Designing a minibinder against a Tessaracoccus YCII-related domain

The target is a YCII-related domain-containing protein from Tessaracoccus.

Target sequence: MPKYLISMYGPTAPDPTRDEGKDVEAHDAYGQQITTEGILRFACAVVDPDATVTLGNTHDHAADAEPKSSLVGVYVIEIDSMDEALAVAQRNPINEQGGYLEVREIEA

Starting binder sequence: SRVVLYEGDDYTAFIIYEEDVIVVLAFFSDKNGKNYALFIYFDPDMDKEEVIEETEKDIDAFLEAKANQ

Here is the predicted structure of the unmutated complex.
């Protein structure tokens, strides 16, 4: 069964109109849902901005492709197809909180 | 793009093969349990064993620097 890497990118600025406590509750509920569904295989939250470090071995030009400082976490799910993985990703509350996701299939 | 999962002893890495670059996302924790992510860019012609070896060196150097702060 394929595995999918889902990368979570937060908003560039806090939204003061949002209830931060309810946003955290939504993330916790989503995590519990996918765990209960038996599809979650790995998760790592990186919430501190200085805990994301970019290193360029080749040169700075490749590193300029996209800044990674807005990454707030990743997770891996195991599910039957990309369409189903995208459906699971669309349920992530980050989509309504000003963030976005990237979904990539992991080579078997 | 092609993504390879590599589970090291004390870290998890995702090796992402792009046309012009290899990008590694490496996730690990320090001794206090704080999570870190390294984004490491390599030449696209490096083989997997070289990428893993250099990634481990970068993680070790990062953790050593943190231990000395």

Nothing here was measured experimentally; all structures and effects on binding are computational predictions.

Candidate 1. With A37Q and F62W, predicted binding is weaker. In binder strand 4, Gln37 keeps alanine's backbone hydrogen bonds to target Ala51 and Val53 and adds a hydrogen bond to target Thr52. In the binder helix, Trp62 meets target Val53 as phenylalanine did. However, binder Phe27 shifts from target Leu71 toward target Phe42, and binder Ile40 leaves target Leu55. The larger side chains may disturb neighboring packing.

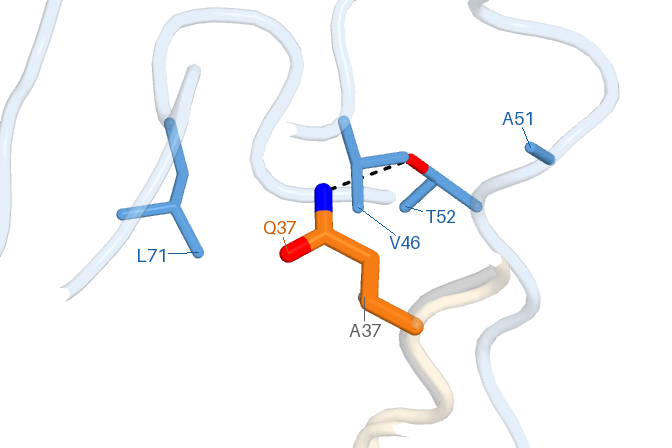
A37Q beside target Val46, Ala51, Thr52 and Leu71, with the old side chain gray, the new one orange and target residues blue. Here and below, any dashes link polar atoms that lie close in one sampled model; only those that persist from model to model count as bonds in the text.

Candidate 2. L5A with F14V gives a much poorer predicted binder. Position 5, in binder strand 1, only grazes target Ile106 before and after. Binder Phe14, in strand 2, spans a hydrophobic patch of target Leu5, Phe42, Val76 and Ile106, whereas valine reaches only Leu5. Uncovering this patch is the likely cost.

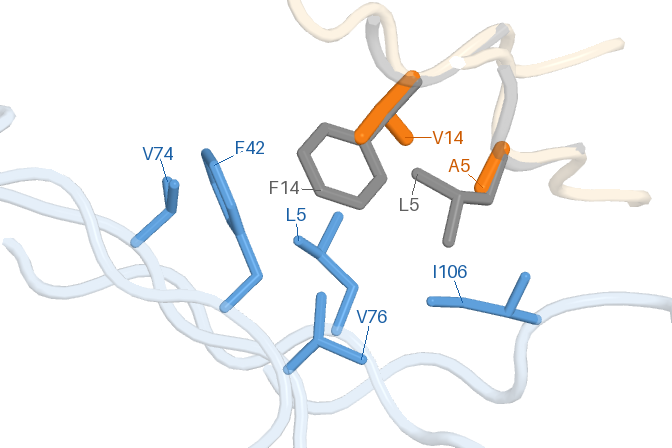
F14V and L5A with target Leu5, Phe42, Val74, Val76 and Ile106.

Candidate 3. Y41R and D58G together are expected to reduce affinity. Binder Tyr41, in strand 4, rests against target Thr54 and Ala62 and makes backbone hydrogen bonds to target Leu55 and Asn57; arginine keeps none of these. In the binder helix, glycine gives up Asp58's packing against target Leu55. Looser strand pairing or a more flexible helix could be responsible.

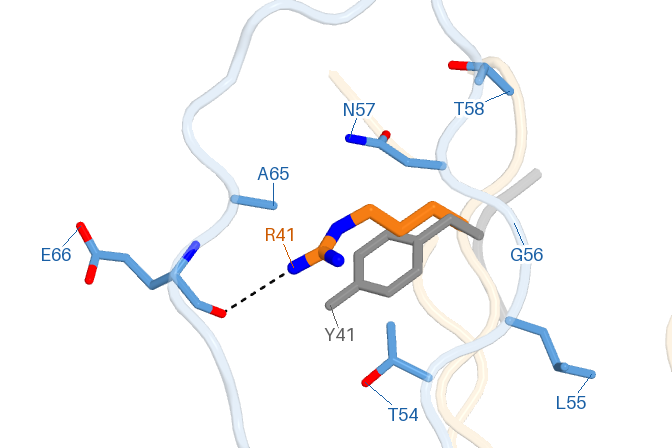
Y41R along target Thr54 to Thr58.

Candidate 4. After T12V and Y36I, predicted affinity is about the same. Valine resembles threonine in shape and preserves the contact between binder strand 2 and target Phe42. In binder strand 4, Ile36 largely loses tyrosine's contact with target Ala51, which suggests that this contact alone contributes little.

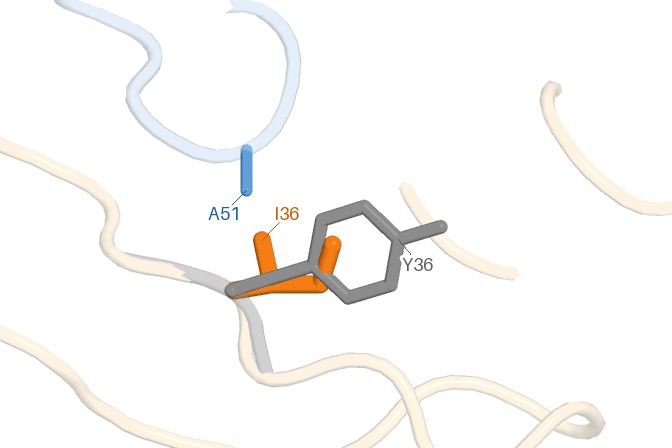
Y36I near target Ala51.

Candidate 5. A37T and D43T leave predicted binding essentially unchanged. Binder Thr37 retains the backbone bonds to target Ala51 and Val53 but no longer packs against target Val46. Loop position 43 of the binder, already only brushing target Thr58 and His59, moves out of contact. A new salt bridge from binder Glu18 to target Arg104 may offset some lost packing.

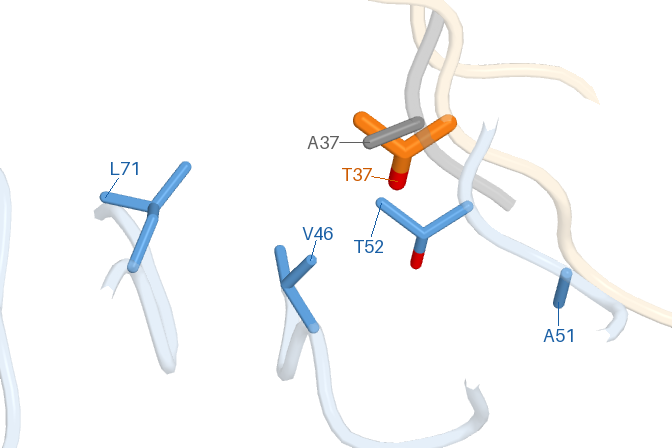
A37T with target Val46, Ala51, Thr52 and Leu71.

Candidate 6. The pair F14I and F42Q is predicted to destabilize the complex. Binder Ile14 reaches only target Leu5, and binder Phe27 again moves from target Leu71 toward target Phe42. In binder strand 4, Gln42 replaces ring packing against target Asn57 with a hydrogen bond. Isoleucine is hydrophobic, but apparently lacks the broad face needed to cover the patch.

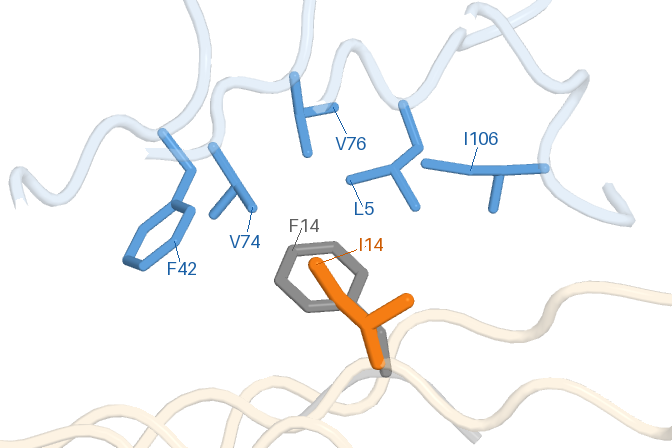
F14I with target Leu5, Phe42, Val76 and Ile106.

Candidate 7. With F14L and Y36W, predicted affinity is lower. Binder Trp36 extends beyond target Ala51 to Asp50 and Val53. Binder Leu14, however, keeps only the contact with target Leu5, and binder Phe27 loses target Val46 and Leu71. The recurring loss at position 14 is the likelier cause and could mask a benefit from tryptophan.

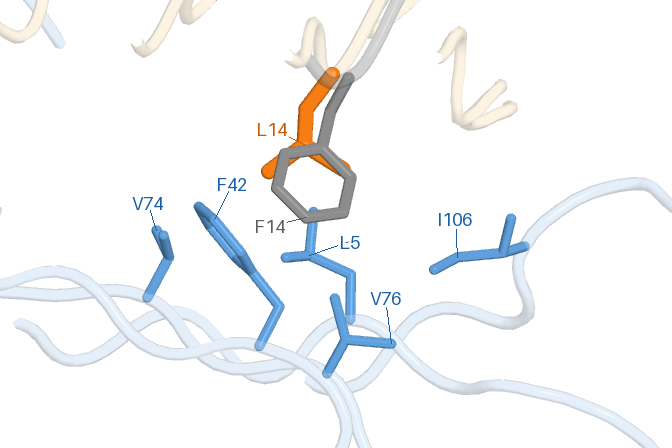
F14L with target Leu5, Phe42, Val76 and Ile106.

Candidate 8. Y41D with F42S makes little difference to predicted binding. Binder Asp41 trades tyrosine's packing for a contact with target His61, and binder Ser42 scarcely reaches target Asn57. Unlike Arg41 in candidate 3, aspartate preserves the backbone bonds to target Leu55 and Asn57. Strand pairing seems to matter more here than either aromatic ring.

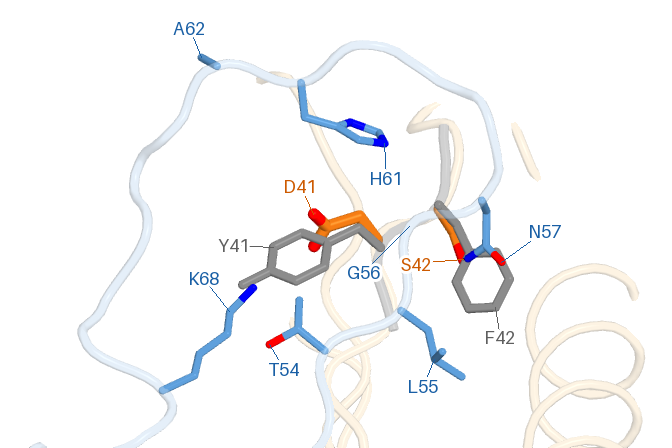
Y41D and F42S with target Thr54, Leu55, Asn57, His61 and Ala62.

Candidate 9. Combining V3F and K34H makes predicted binding much weaker. In binder strand 1, Phe3 keeps the backbone bond to target Glu107 but exchanges valine's contact with target Ile106 for target Leu5. In binder strand 4, His34 loses lysine's salt bridges to target Asp48 and Asp50. Histidine is shorter and mostly uncharged, so it probably suits this acidic loop poorly, though either change could dominate.

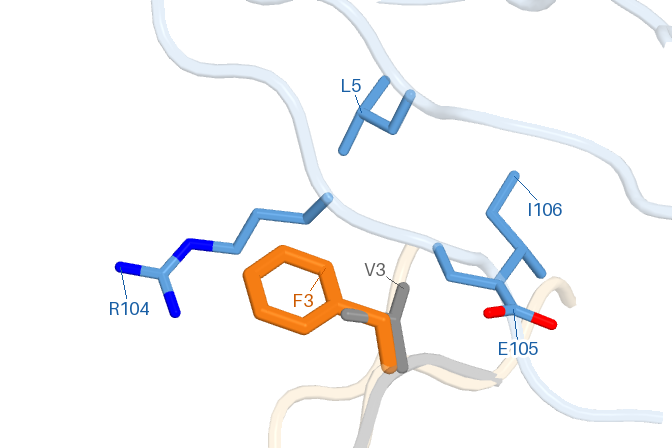
V3F with target Leu5, Arg104, Glu105 and Ile106.

Candidate 10. L5M and F39D yield a better predicted binder. Where leucine only grazed target Ile106, the longer, flexible binder Met5 reaches target Phe42. In binder strand 4, Asp39 gives up the ring's packing against target Thr52, Lys68 and Leu71, but keeps the Thr54 contact and the backbone bonds to Val53 and Leu55. Fuller coverage of the hydrophobic patch is a plausible gain, although neither change is tested alone. Both enter the parent sequence.

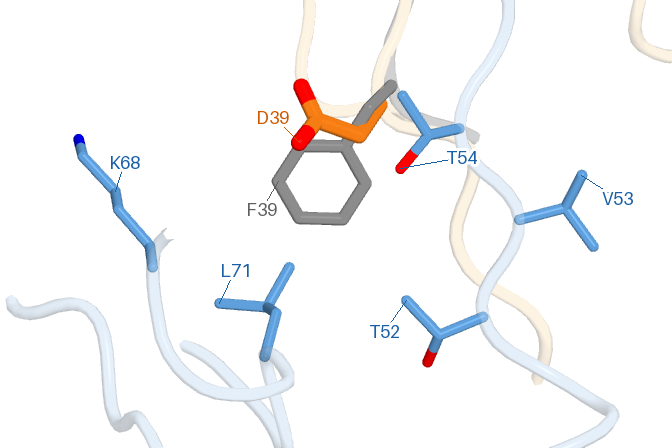
F39D with target Thr52, Val53, Thr54, Lys68 and Leu71.

Candidate 11. With L25M and Y36W, predicted affinity is higher. In binder strand 3, Met25 settles against target Leu71, which leucine hardly reached and which lost its contact with binder position 39 in candidate 10. The larger ring of binder Trp36 covers target Val53 as well as Ala51. Either extension of nonpolar contact may explain the gain, and both join the parent sequence.

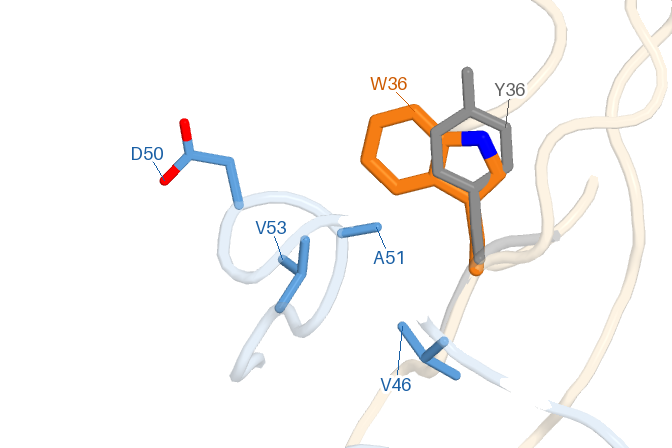
Y36W with target Val46, Asp50, Ala51 and Val53.

Candidate 12. R2Y with I40L is expected to reduce affinity. In binder strand 1, Tyr2 still lies against target Glu107 but cannot form arginine's salt bridge, and binder Val4 loses its Glu107 contact. Binder Leu40 meets target Leu55 as isoleucine did, yet binder Tyr41 loses its backbone bond to that residue. Both the missing charge and the looser pairing may contribute.

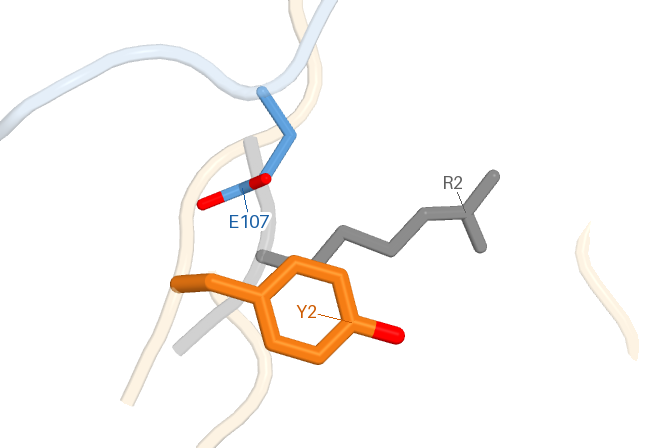
R2Y beside target Glu107.

Candidate 13. D9E and K31E have no appreciable effect on predicted affinity. Both positions lie in binder loops and make no lasting contact with the target before or after. That probably explains why even a charge reversal is tolerated.

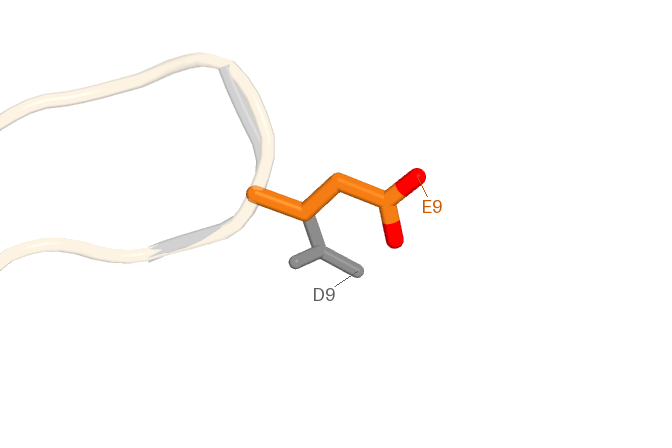
D9E, with no target residue close enough to be drawn.

Candidate 14. V3N and N35Y are predicted to destabilize the complex. Binder Asn3 gains a hydrogen bond to the backbone of target Glu105 but loses valine's packing against target Arg104, and binder Arg2 loses its salt bridge to target Glu107. In binder strand 4, Tyr35 stays against target Cys44 without asparagine's hydrogen bond to the Ala45 backbone. The new contacts seem not to repay these losses.

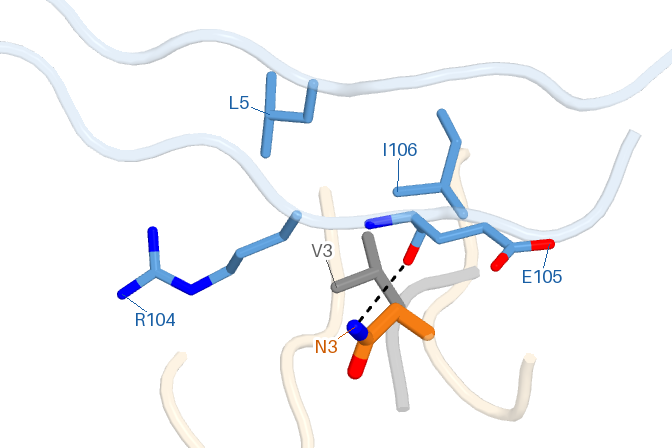
V3N with target Leu5, Arg104, Glu105 and Ile106.

Candidate 15. With F14L and D58V, predicted affinity is far lower. Binder Leu14 again abandons target Phe42, Val76 and Ile106, while binder Val58 only skims target Leu55, which aspartate packed against. Binder Phe27 also loses target Leu71, and binder Trp36 loses target Val53. The result reinforces the case for the ring at position 14, though valine, which fits helices poorly, may add to the cost.

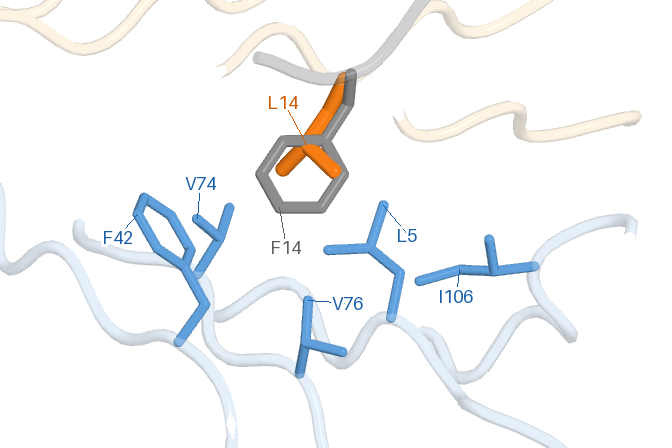
F14L with target Leu5, Phe42, Val76 and Ile106.

Candidate 16. S1Y and A37V give a poorer predicted binder. At the binder's N-terminus, tyrosine loses serine's faint contact with target Arg104. Binder Val37 adds packing against target Val46, Thr52 and Leu71, but binder Phe27 loses Val46 and binder Phe62 loses target Val53. Extra bulk at position 37 may displace neighbors, although similarly sized threonine was tolerated, so the contacts do not settle the cause.

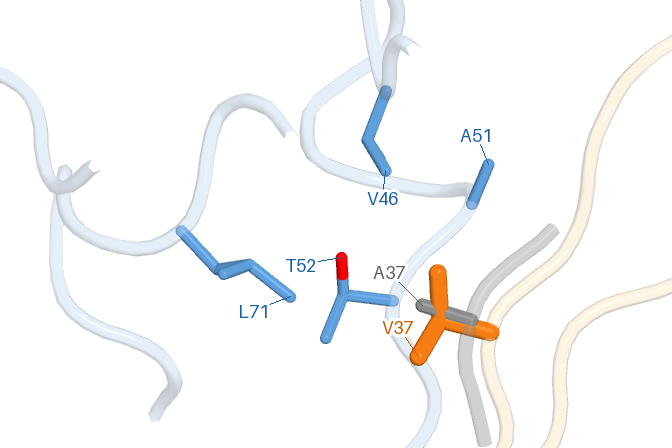
A37V with target Val46, Ala51, Thr52 and Leu71.

Candidate 17. After V3A and W36Y, predicted binding is weaker. Binder Ala3 gains a backbone bond to target Glu105 but no longer packs against target Arg104. Returning binder position 36 to tyrosine removes its contact with target Val53. Both side chains shrink, and the lost packing appears to outweigh new polar contacts, including a salt bridge from binder Glu18 to target Arg104.

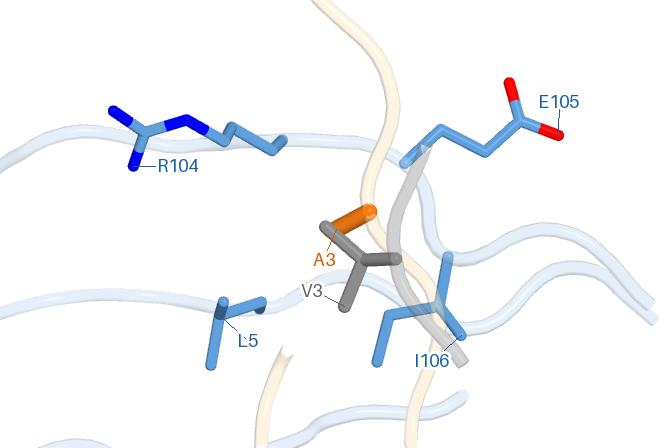
V3A with target Leu5, Arg104, Glu105 and Ile106.

Candidate 18. V4I with D39T leaves predicted affinity about level. In binder strand 1, Ile4 lies against target Glu107 as valine did. Binder Thr39 keeps the backbone bonds to target Val53 and Leu55 and adds a contact with target Lys68. Aspartate's negative charge therefore seems unnecessary here. The parent sequence stays as it is.

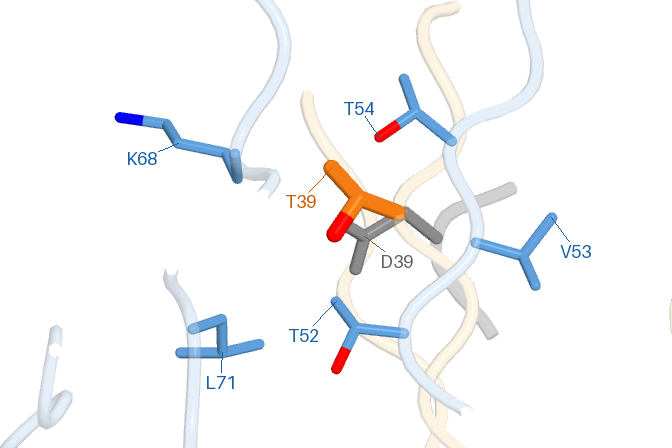
D39T with target Thr52, Val53, Thr54, Lys68 and Leu71.

The best design overall is candidate 11, which carries L5M, L25M, Y36W and F39D. It is a better predicted binder than the starting design, and its interface is modelled with confidence.

Final binder sequence: SRVVMYEGDDYTAFIIYEEDVIVVMAFFSDKNGKNWALDIYFDPDMDKEEVIEETEKDIDAFLEAKANQ

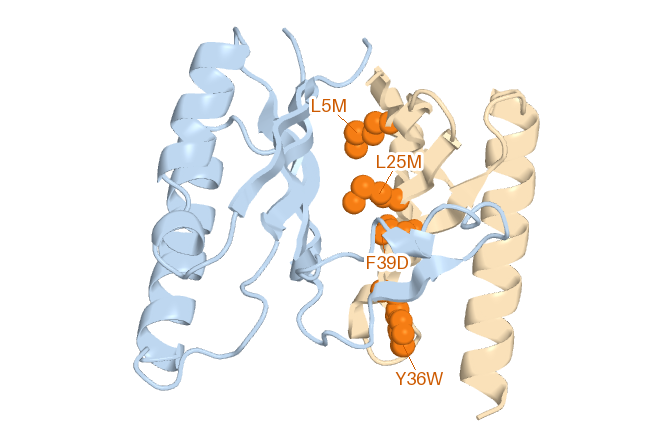
The final complex, with the target pale blue, the binder pale orange and the side chains that differ from the start as orange spheres.

The predictions favor a binder that covers the target's hydrophobic surface and pairs with its strand edge. The clearest preference is for binder Phe14 over target Leu5, Phe42, Val76 and Ile106: every candidate with a smaller aliphatic residue there fares worse. Binder Phe27 covers target Cys44, Val46, Leu71 and Val74. The favored additions, each introduced alongside another change, are binder Met5 against target Phe42, Val76 and Ile106, Met25 against Leu71, and Trp36 over Ala51 and Val53.

Binder positions 37, 39 and 41 supply backbone hydrogen bonds along target Ala51 to Leu55. Alanine suffices at 37, where larger side chains show no predicted benefit, and a small polar residue, aspartate or threonine, serves at 39. Position 41 accepts tyrosine or aspartate with the pairing intact.

Around this core, the predictions favor keeping binder Arg2 by target Glu107, Lys34 by Asp48, Val3 against Arg104 and Ile106, Asn35 at the Ala45 backbone, and Asp58 against Leu55, although these preferences all rest on paired changes. They argue against shrinking position 14, removing the positive charges that face acidic target residues, loosening the strand pairing, and adding a contact at the expense of neighboring ones.